# Mutating a minibinder against a bacterial OsmC family peroxiredoxin

The target is a bacterial OsmC family peroxiredoxin: MSPERTAARGGQGADAASNPSAESPAPIVDRQALRASMHRSSARLWKDAEAGVVRPWVSASLERDVTAVSRFTQYGTDVEFRADEAPDRGGAGSAPSPMRYLLSGIAFCVLGWAAKTWSSRDVAVLRLDLDVRTLLDTRGELGVGDAPPHPQWFVLDVRVEDTATDAAAVGMLREAVARCPISALMSRAVPVHLMLEHNGRSVLDERPAELRTEHEQEQTR

The starting minibinder is: GEEEMKKILEALFNEVDDVFDERMKKKPGKLMIELVEKVADTQERYVAGKITPAEGIKEVLDLLADYIKKDPKNAAEFKEIYEKFKGN

Predicted starting complex, target first:
Amino acid sequence: MSPERTAARGGQGADAASNPSAESPAPIVDRQALRASMHRSSARLWKDAEAGVVRPWVSASLERDVTAVSRFTQYGTDVEFRADEAPDRGGAGSAPSPMRYLLSGIAFCVLGWAAKTWSSRDVAVLRLDLDVRTLLDTRGELGVGDAPPHPQWFVLDVRVEDTATDAAAVGMLREAVARCPISALMSRAVPVHLMLEHNGRSVLDERPAELRTEHEQEQTR
Amino acid sequence: GEEEMKKILEALFNEVDDVFDERMKKKPGKLMIELVEKVADTQERYVAGKITPAEGIKEVLDLLADYIKKDPKNAAEFKEIYEKFKGN
Repeated sequence: MSPERTAARGGQGADAASNPSAESPAPIVDRQALRASMHRSSARLWKDAEAGVVRPWVSASLERDVTAVSRFTQYGTDVEFRADEAPDRGGAGSAPSPMRYLLSGIAFCVLGWAAKTWSSRDVAVLRLDLDVRTLLDTRGELGVGDAPPHPQWFVLDVRVEDTATDAAAVGMLREAVARCPISALMSRAVPVHLMLEHNGRSVLDERPAELRTEHEQEQTR
Repeated sequence: GEEEMKKILEALFNEVDDVFDERMKKKPGKLMIELVEKVADTQERYVAGKITPAEGIKEVLDLLADYIKKDPKNAAEFKEIYEKFKGN
């Protein structure tokens, strides 16, 4: 008995061929509007450098145990963030940890600057996703052994679908990361390694060999 | 038609914006700042659907012509753009 052809079972080609919504997806960034906005902002700041000096702040309070609340108003909207920790770290598991808020802030800033950078080069973006990864040795925060308490490195793992070449996409990513205030801050303290999957292909991986070796060993086990 | 004029306007914006990207890396003169602001205004109104592509082309070319007249020593790239697009 011949095995069934795997492609035939996984491919419902007749259904896909009859679905015109499989047309090319639309760009997710209005690059003309964003490029104009960046030029207007740049012109404003050349005219009035003090307009660019901002002092953002938030207020936060401990609520109970390690549960904390941050409240602020931005763009006319009142915002509340809650943070907690796992029970074995003294929390109730009721809200994200501070590390997840940090990683999300890094991700949002990098994604926004990538959208701006791709727009400045008139490149359409169809998909733009980012995973932010780090190494944290929790022995450091407890003073157990010699590990530092801070995250020891970051990986910015970017996936983009666009109309650029591989080389242009790598260049735009490097430019975006250099302009992003948060990744610029991070790179002054610890290594920040870029990875890029461009139109389905891996085209950049700055991780040092030991990090790749550890990853490969975990996957092979 | 309008689709061709749209492509022409978007190409005109891109060429002008490429010059702006370079010029804004260092402190620009007052006339350059004004040109950047006015072109950005045209571009925003076009994106918002408030002007047609043909109106946008005319506005940008008029802005370039005005800049070329006022700052001829710094206008070479804009003069080339103006000549390339003025027949539309």

All structures and outcomes described here are computed predictions, and none has been measured.

## The binder's helices and connecting loop

Trial 1 changes M to K at position 5, in the binder's first helix, where methionine makes no lasting contact with the target. Due to this mutation, the predicted interaction is reinforced, and the variant becomes the baseline, the design to beat. K5 makes no lasting contact either, so the interface does not explain the gain.

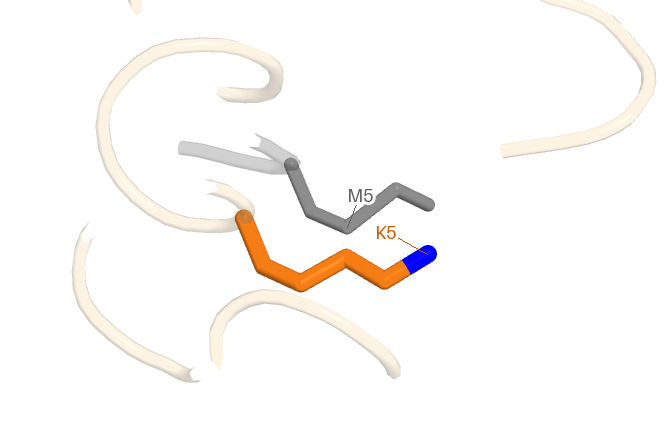
M to K at position 5, with the old side chain gray and the new one orange; target residues, blue in other close-ups, are too distant to appear. Throughout, dashed lines are the polar contacts of just the one model drawn; the description keeps to bonds found in a majority of the models.

Trial 2 changes V to L at position 36, in the second helix, where valine rests against target H39 and A43. The predicted verdict is an impaired binder, so valine stays. L36 touches only H39, and binder A40 loses target R40. The longer side chain may hold the helices slightly apart.

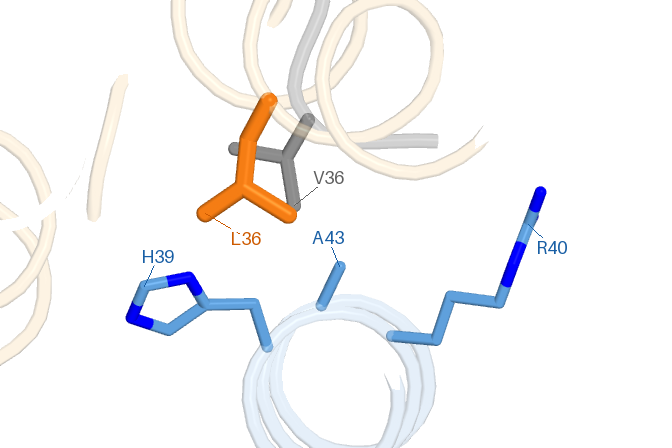
V to L at position 36, with target H39, R40 and A43.

Trial 3 changes K to P at position 27, a loop residue lying against target W46, and L to F at position 35, a second-helix residue off the interface. The pair is flagged as probably tighter in the model, and both join the baseline. P27 still meets W46, while F35 makes no regular target contact. Proline might stiffen the loop, or phenylalanine might improve the binder's own packing, but neither can be credited alone.

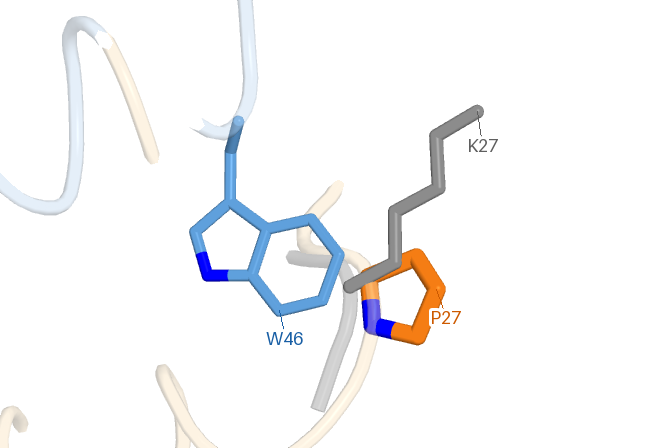
K to P at position 27, with target W46.

## The first helix and the patch around target R35

Trial 4 changes E to D at position 10, which touches target Q32, and K to E at position 25, which grazes target W46. Following these mutations, the modelled complex is much less stable, and both are dropped. D10 keeps Q32 and adds a backbone hydrogen bond, and E25 still grazes W46. However, binder F13 loses Q32, and binder N14 loses its hydrogen bond to target R35 and its packing against target D122. Either mutation could be disturbing this polar patch.

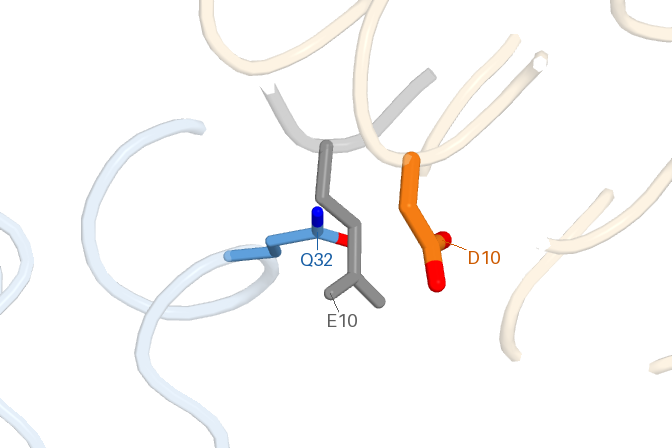
E to D at position 10, with target Q32.

Trial 5 changes N to R at position 14, where asparagine hydrogen-bonds to target R35 and D122. When this mutation is applied, binding is expected to weaken, so N14 stays. Arginine forms a salt bridge with D122 but gives up R35. A short, neutral amide probably serves these oppositely charged partners better than a long, positive side chain.

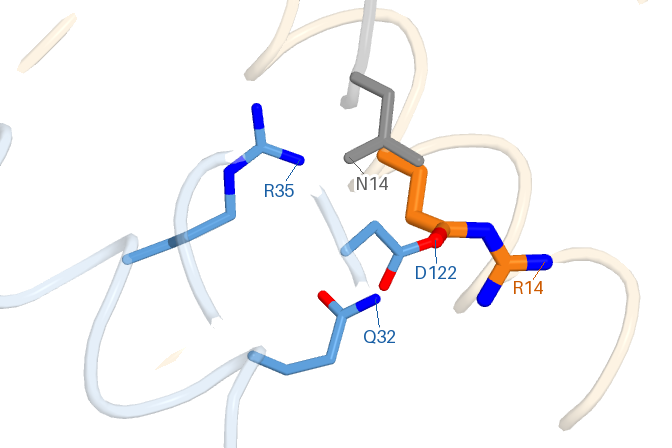
N to R at position 14, with target Q32, R35 and D122.

Trial 6 changes D to L at position 21 and K to G at position 25. D21 forms a salt bridge with target R35 and a hydrogen bond with target H39, while K25 brushes target W46. Due to the pair, the predicted interaction is severely undermined, and the baseline stands. L21 only skims target H39, S120 and R121, and G25 remains marginal. Losing the polar bonds is a likely cause, though glycine may also loosen the helix.

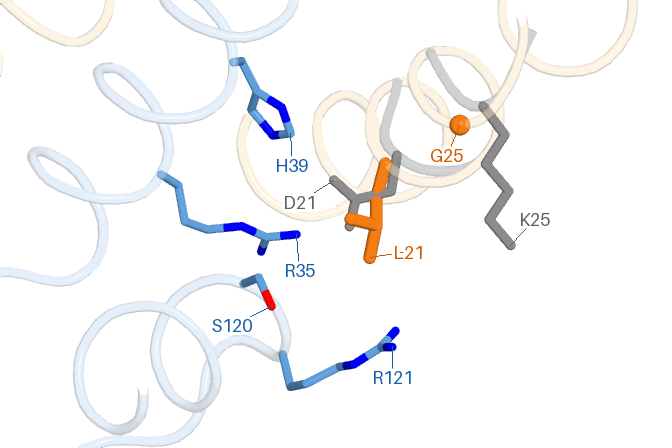
D to L at position 21 and K to G at position 25, with target R35, H39, S120 and R121.

Trial 7 changes D to W at position 18, another salt-bridge partner of target R35. The computed verdict is an equivalent binder, and D18 is retained. Tryptophan leans on target R121 instead. Either this bridge matters little or the new packing compensates.

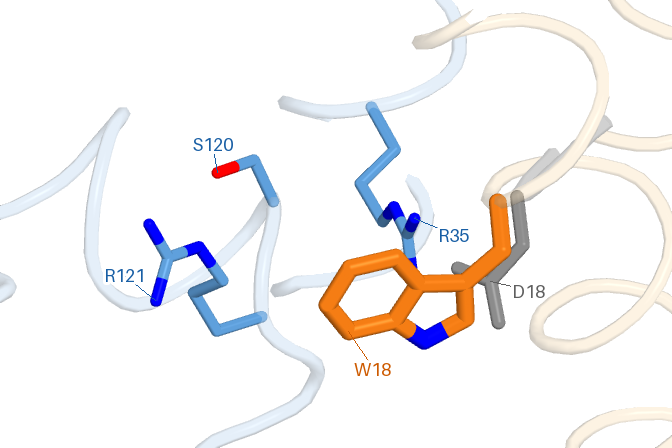
D to W at position 18, with target R35, S120 and R121.

Trial 8 changes D to S at position 17, where aspartate touches target R35 and H39 and hydrogen-bonds to the latter. The prediction flags it as probably tighter than the baseline, and it is carried forward. S17 keeps only the R35 contact, while binder E37 gains target A43. A smaller, neutral residue may ease crowding among the binder's acidic side chains, though the contacts alone do not show why it helps.

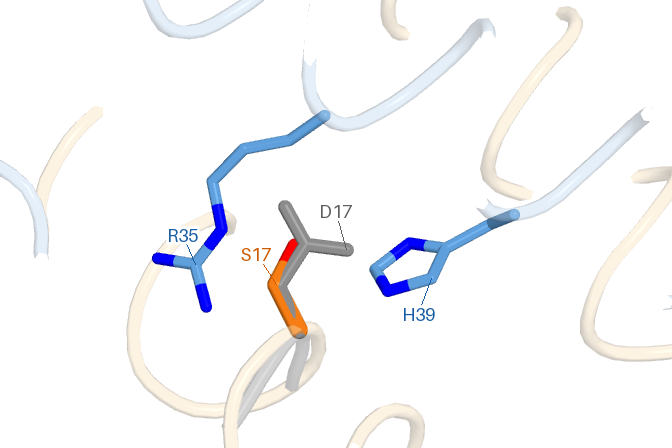
D to S at position 17, with target R35 and H39 and the old binder superimposed on the new pose.

## Across the target helix, from Q32 to W46

Trial 9 changes E to Q at position 15, off the interface in the first helix, and P to K at position 27, beside target W46. Following these mutations, the modelled complex is about equally stable, and neither is kept. Q15 remains uninvolved, and K27 meets W46 as proline does. This hints that F35 matters more than P27 in trial 3, although Q15 could mask a difference.

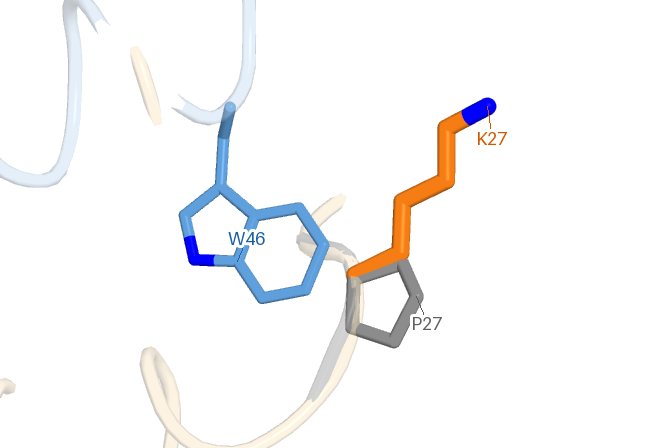
P to K at position 27, with target W46.

Trial 10 changes N to Y at position 14, whose amide now hydrogen-bonds to target Q32, R35 and D122. With this mutation applied, binding is expected to weaken sharply, so N14 remains. Tyrosine lies against D122 without any of those bonds, and binder V47 loses target D30 and Q32. As with arginine, a bulkier residue seems unable to reproduce the amide's network.

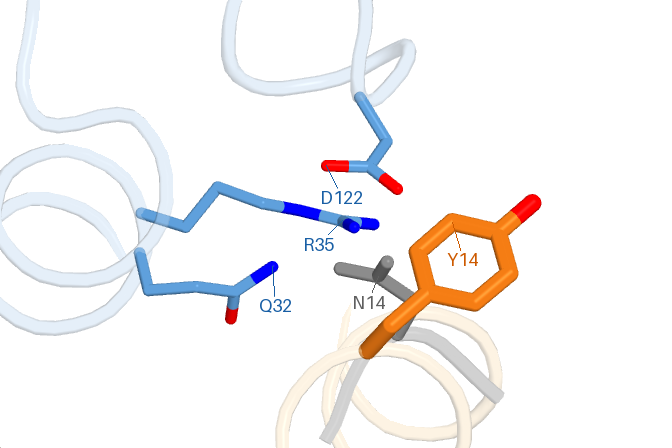
N to Y at position 14, with target Q32, R35 and D122.

Trial 11 changes V to N at position 47, where the second helix nestles against target D30, Q32 and A33. Due to this mutation, the computed interaction is greatly undermined, and valine stays. N47 only grazes D30 and A33, and binder A40 loses target A36. A polar amide appears to be a poor substitute for valine's compact, nonpolar surface.

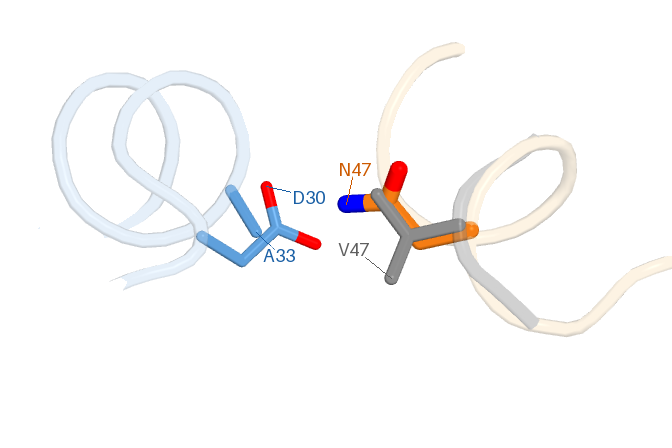
V to N at position 47, with target D30 and A33 and the old binder superimposed on the new pose.

Trial 12 changes D to N at position 18, which pairs with target R35, and F to M at position 20, which rests on target H39. The predicted verdict is an equivalent binder, leaving the baseline unchanged. N18 hydrogen-bonds to R35 and M20 still covers H39, although binder N14 loses its bonds to target Q32 and D122. Each replacement seems to preserve enough of the old role, and the charge at position 18 again looks dispensable.

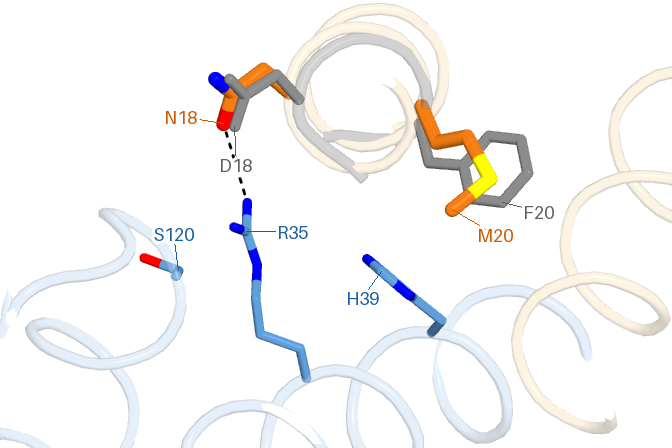
D to N at position 18 and F to M at position 20, with target R35, H39 and S120.

Trial 13 changes V to L at position 47, against target D30, Q32 and A33. The model flags it as probably far looser than the baseline, and it is discarded. Leucine keeps Q32 and A33 but loses D30, and binder A40 again parts from target A36. Taken with the asparagine result, this suggests that the site needs valine's shape as well as its nonpolar character.

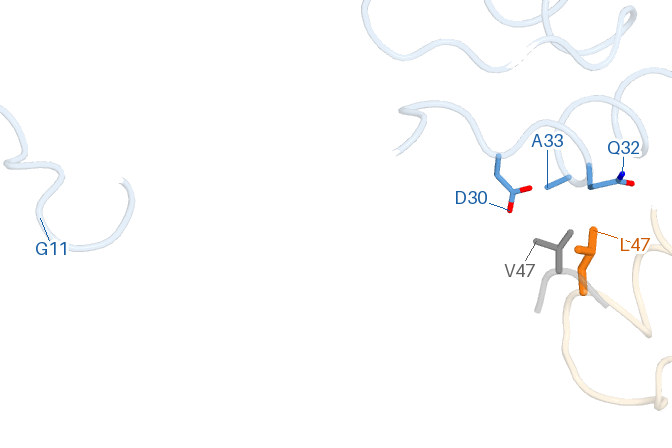
V to L at position 47, with target G11, D30, Q32 and A33.

## Around target H39, W46 and K47

Trial 14 changes F to N at position 20, against target H39, and P to L at position 27, against target W46. Following these mutations, the predicted complex is much less stable, and both are dropped. L27 still reaches W46, but N20 hardly meets H39. Lost packing on the histidine is the likelier cause, though the two mutations are not tested separately.

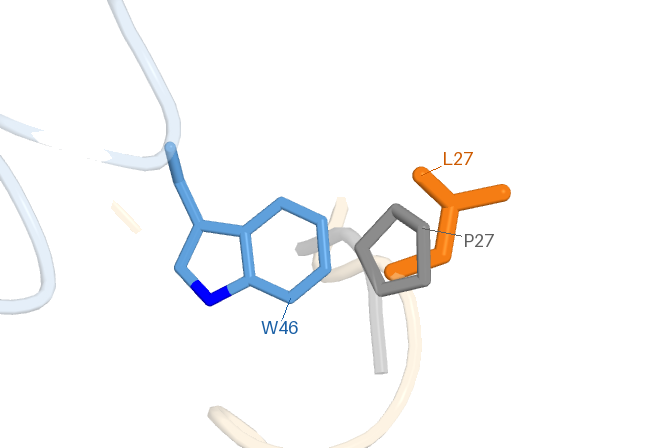
P to L at position 27, with target W46.

Trial 15 changes K to E at position 30, a second-helix residue with no regular target partner. When this mutation is applied, binding is expected to persist about unchanged, and K30 stays. E30 finds no partner either, which probably explains why reversing the charge matters so little.

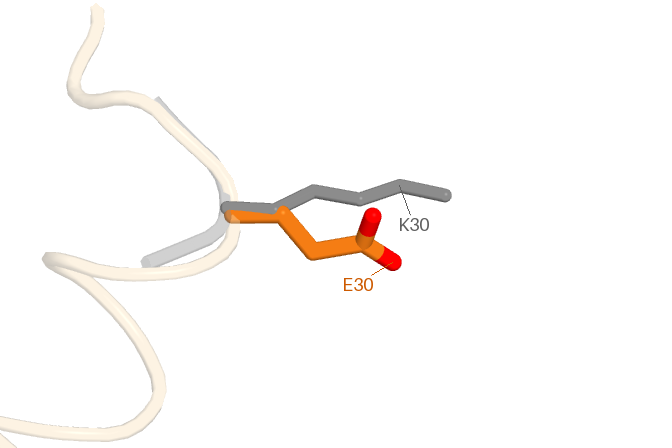
K to E at position 30, with no target residue near enough to draw.

Trial 16 changes D to H at position 21, the aspartate linking target R35 and H39. Due to this mutation, the modelled interaction is undermined, so D21 is retained. Histidine loses both polar bonds and merely brushes H39. This single mutation supports the inference from trial 6 that the carboxylate matters here.

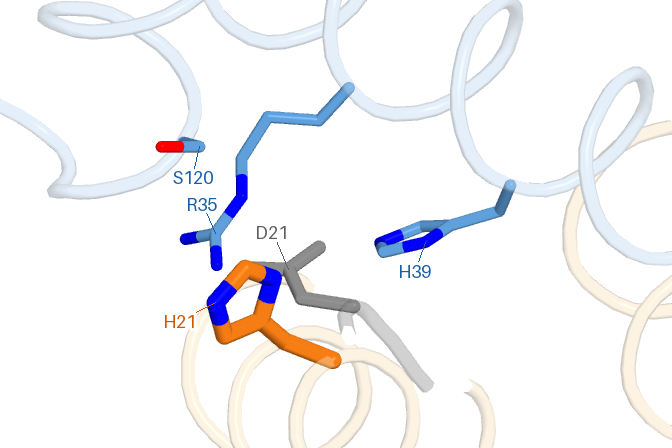
D to H at position 21, with target R35, H39 and S120.

Trial 17 changes F to V at position 20, against target H39, and E to K at position 37, which touches target A43 and forms a salt bridge with target K47. The predicted verdict is a badly impaired binder, and neither mutation is kept. V20 still contacts H39, but K37 places a positive charge beside K47. Repulsion plausibly replaces attraction, although the smaller residue at position 20 may contribute.

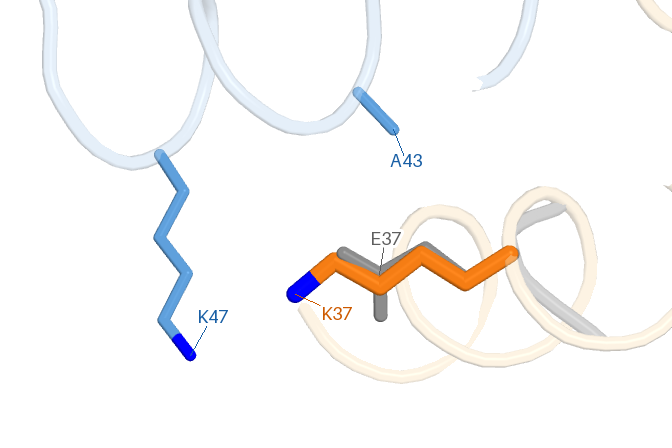
E to K at position 37, with target A43 and K47.

## The whole interface

The best design is the baseline from trial 8, carrying K5, S17, P27 and F35. It is predicted to bind far better than the starting design, and its interface is modelled with confidence.

Its sequence is: GEEEKKKILEALFNEVSDVFDERMKKPPGKLMIEFVEKVADTQERYVAGKITPAEGIKEVLDLLADYIKKDPKNAAEFKEIYEKFKGN

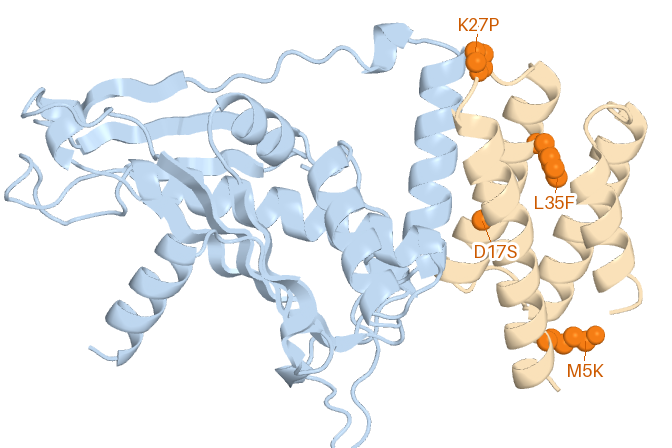
The final complex, with the target pale blue, the binder pale orange and side chains that differ from the start as orange spheres.

On the binder's first helix, the predictions favor compact polar residues: asparagine at 14 for target Q32, R35 and D122, aspartate at 21 for target R35 and H39, and serine over aspartate at 17. Position 20 seems to want a sizeable nonpolar side chain, such as phenylalanine or methionine, while position 18 is tolerant. Binder M24, P27 and P28 cover target W46, though of these only position 27 is varied, and lysine appears to serve there too.

On the second helix, the predictions favor valine at 36 and 47. The best design also keeps E37 and the untested E44 opposite target K47 and R40. The modelled results argue against bulky residues at 14, loss of the carboxylate at 21, leucine at either valine site, asparagine at 47 and, less certainly, a positive charge at 37.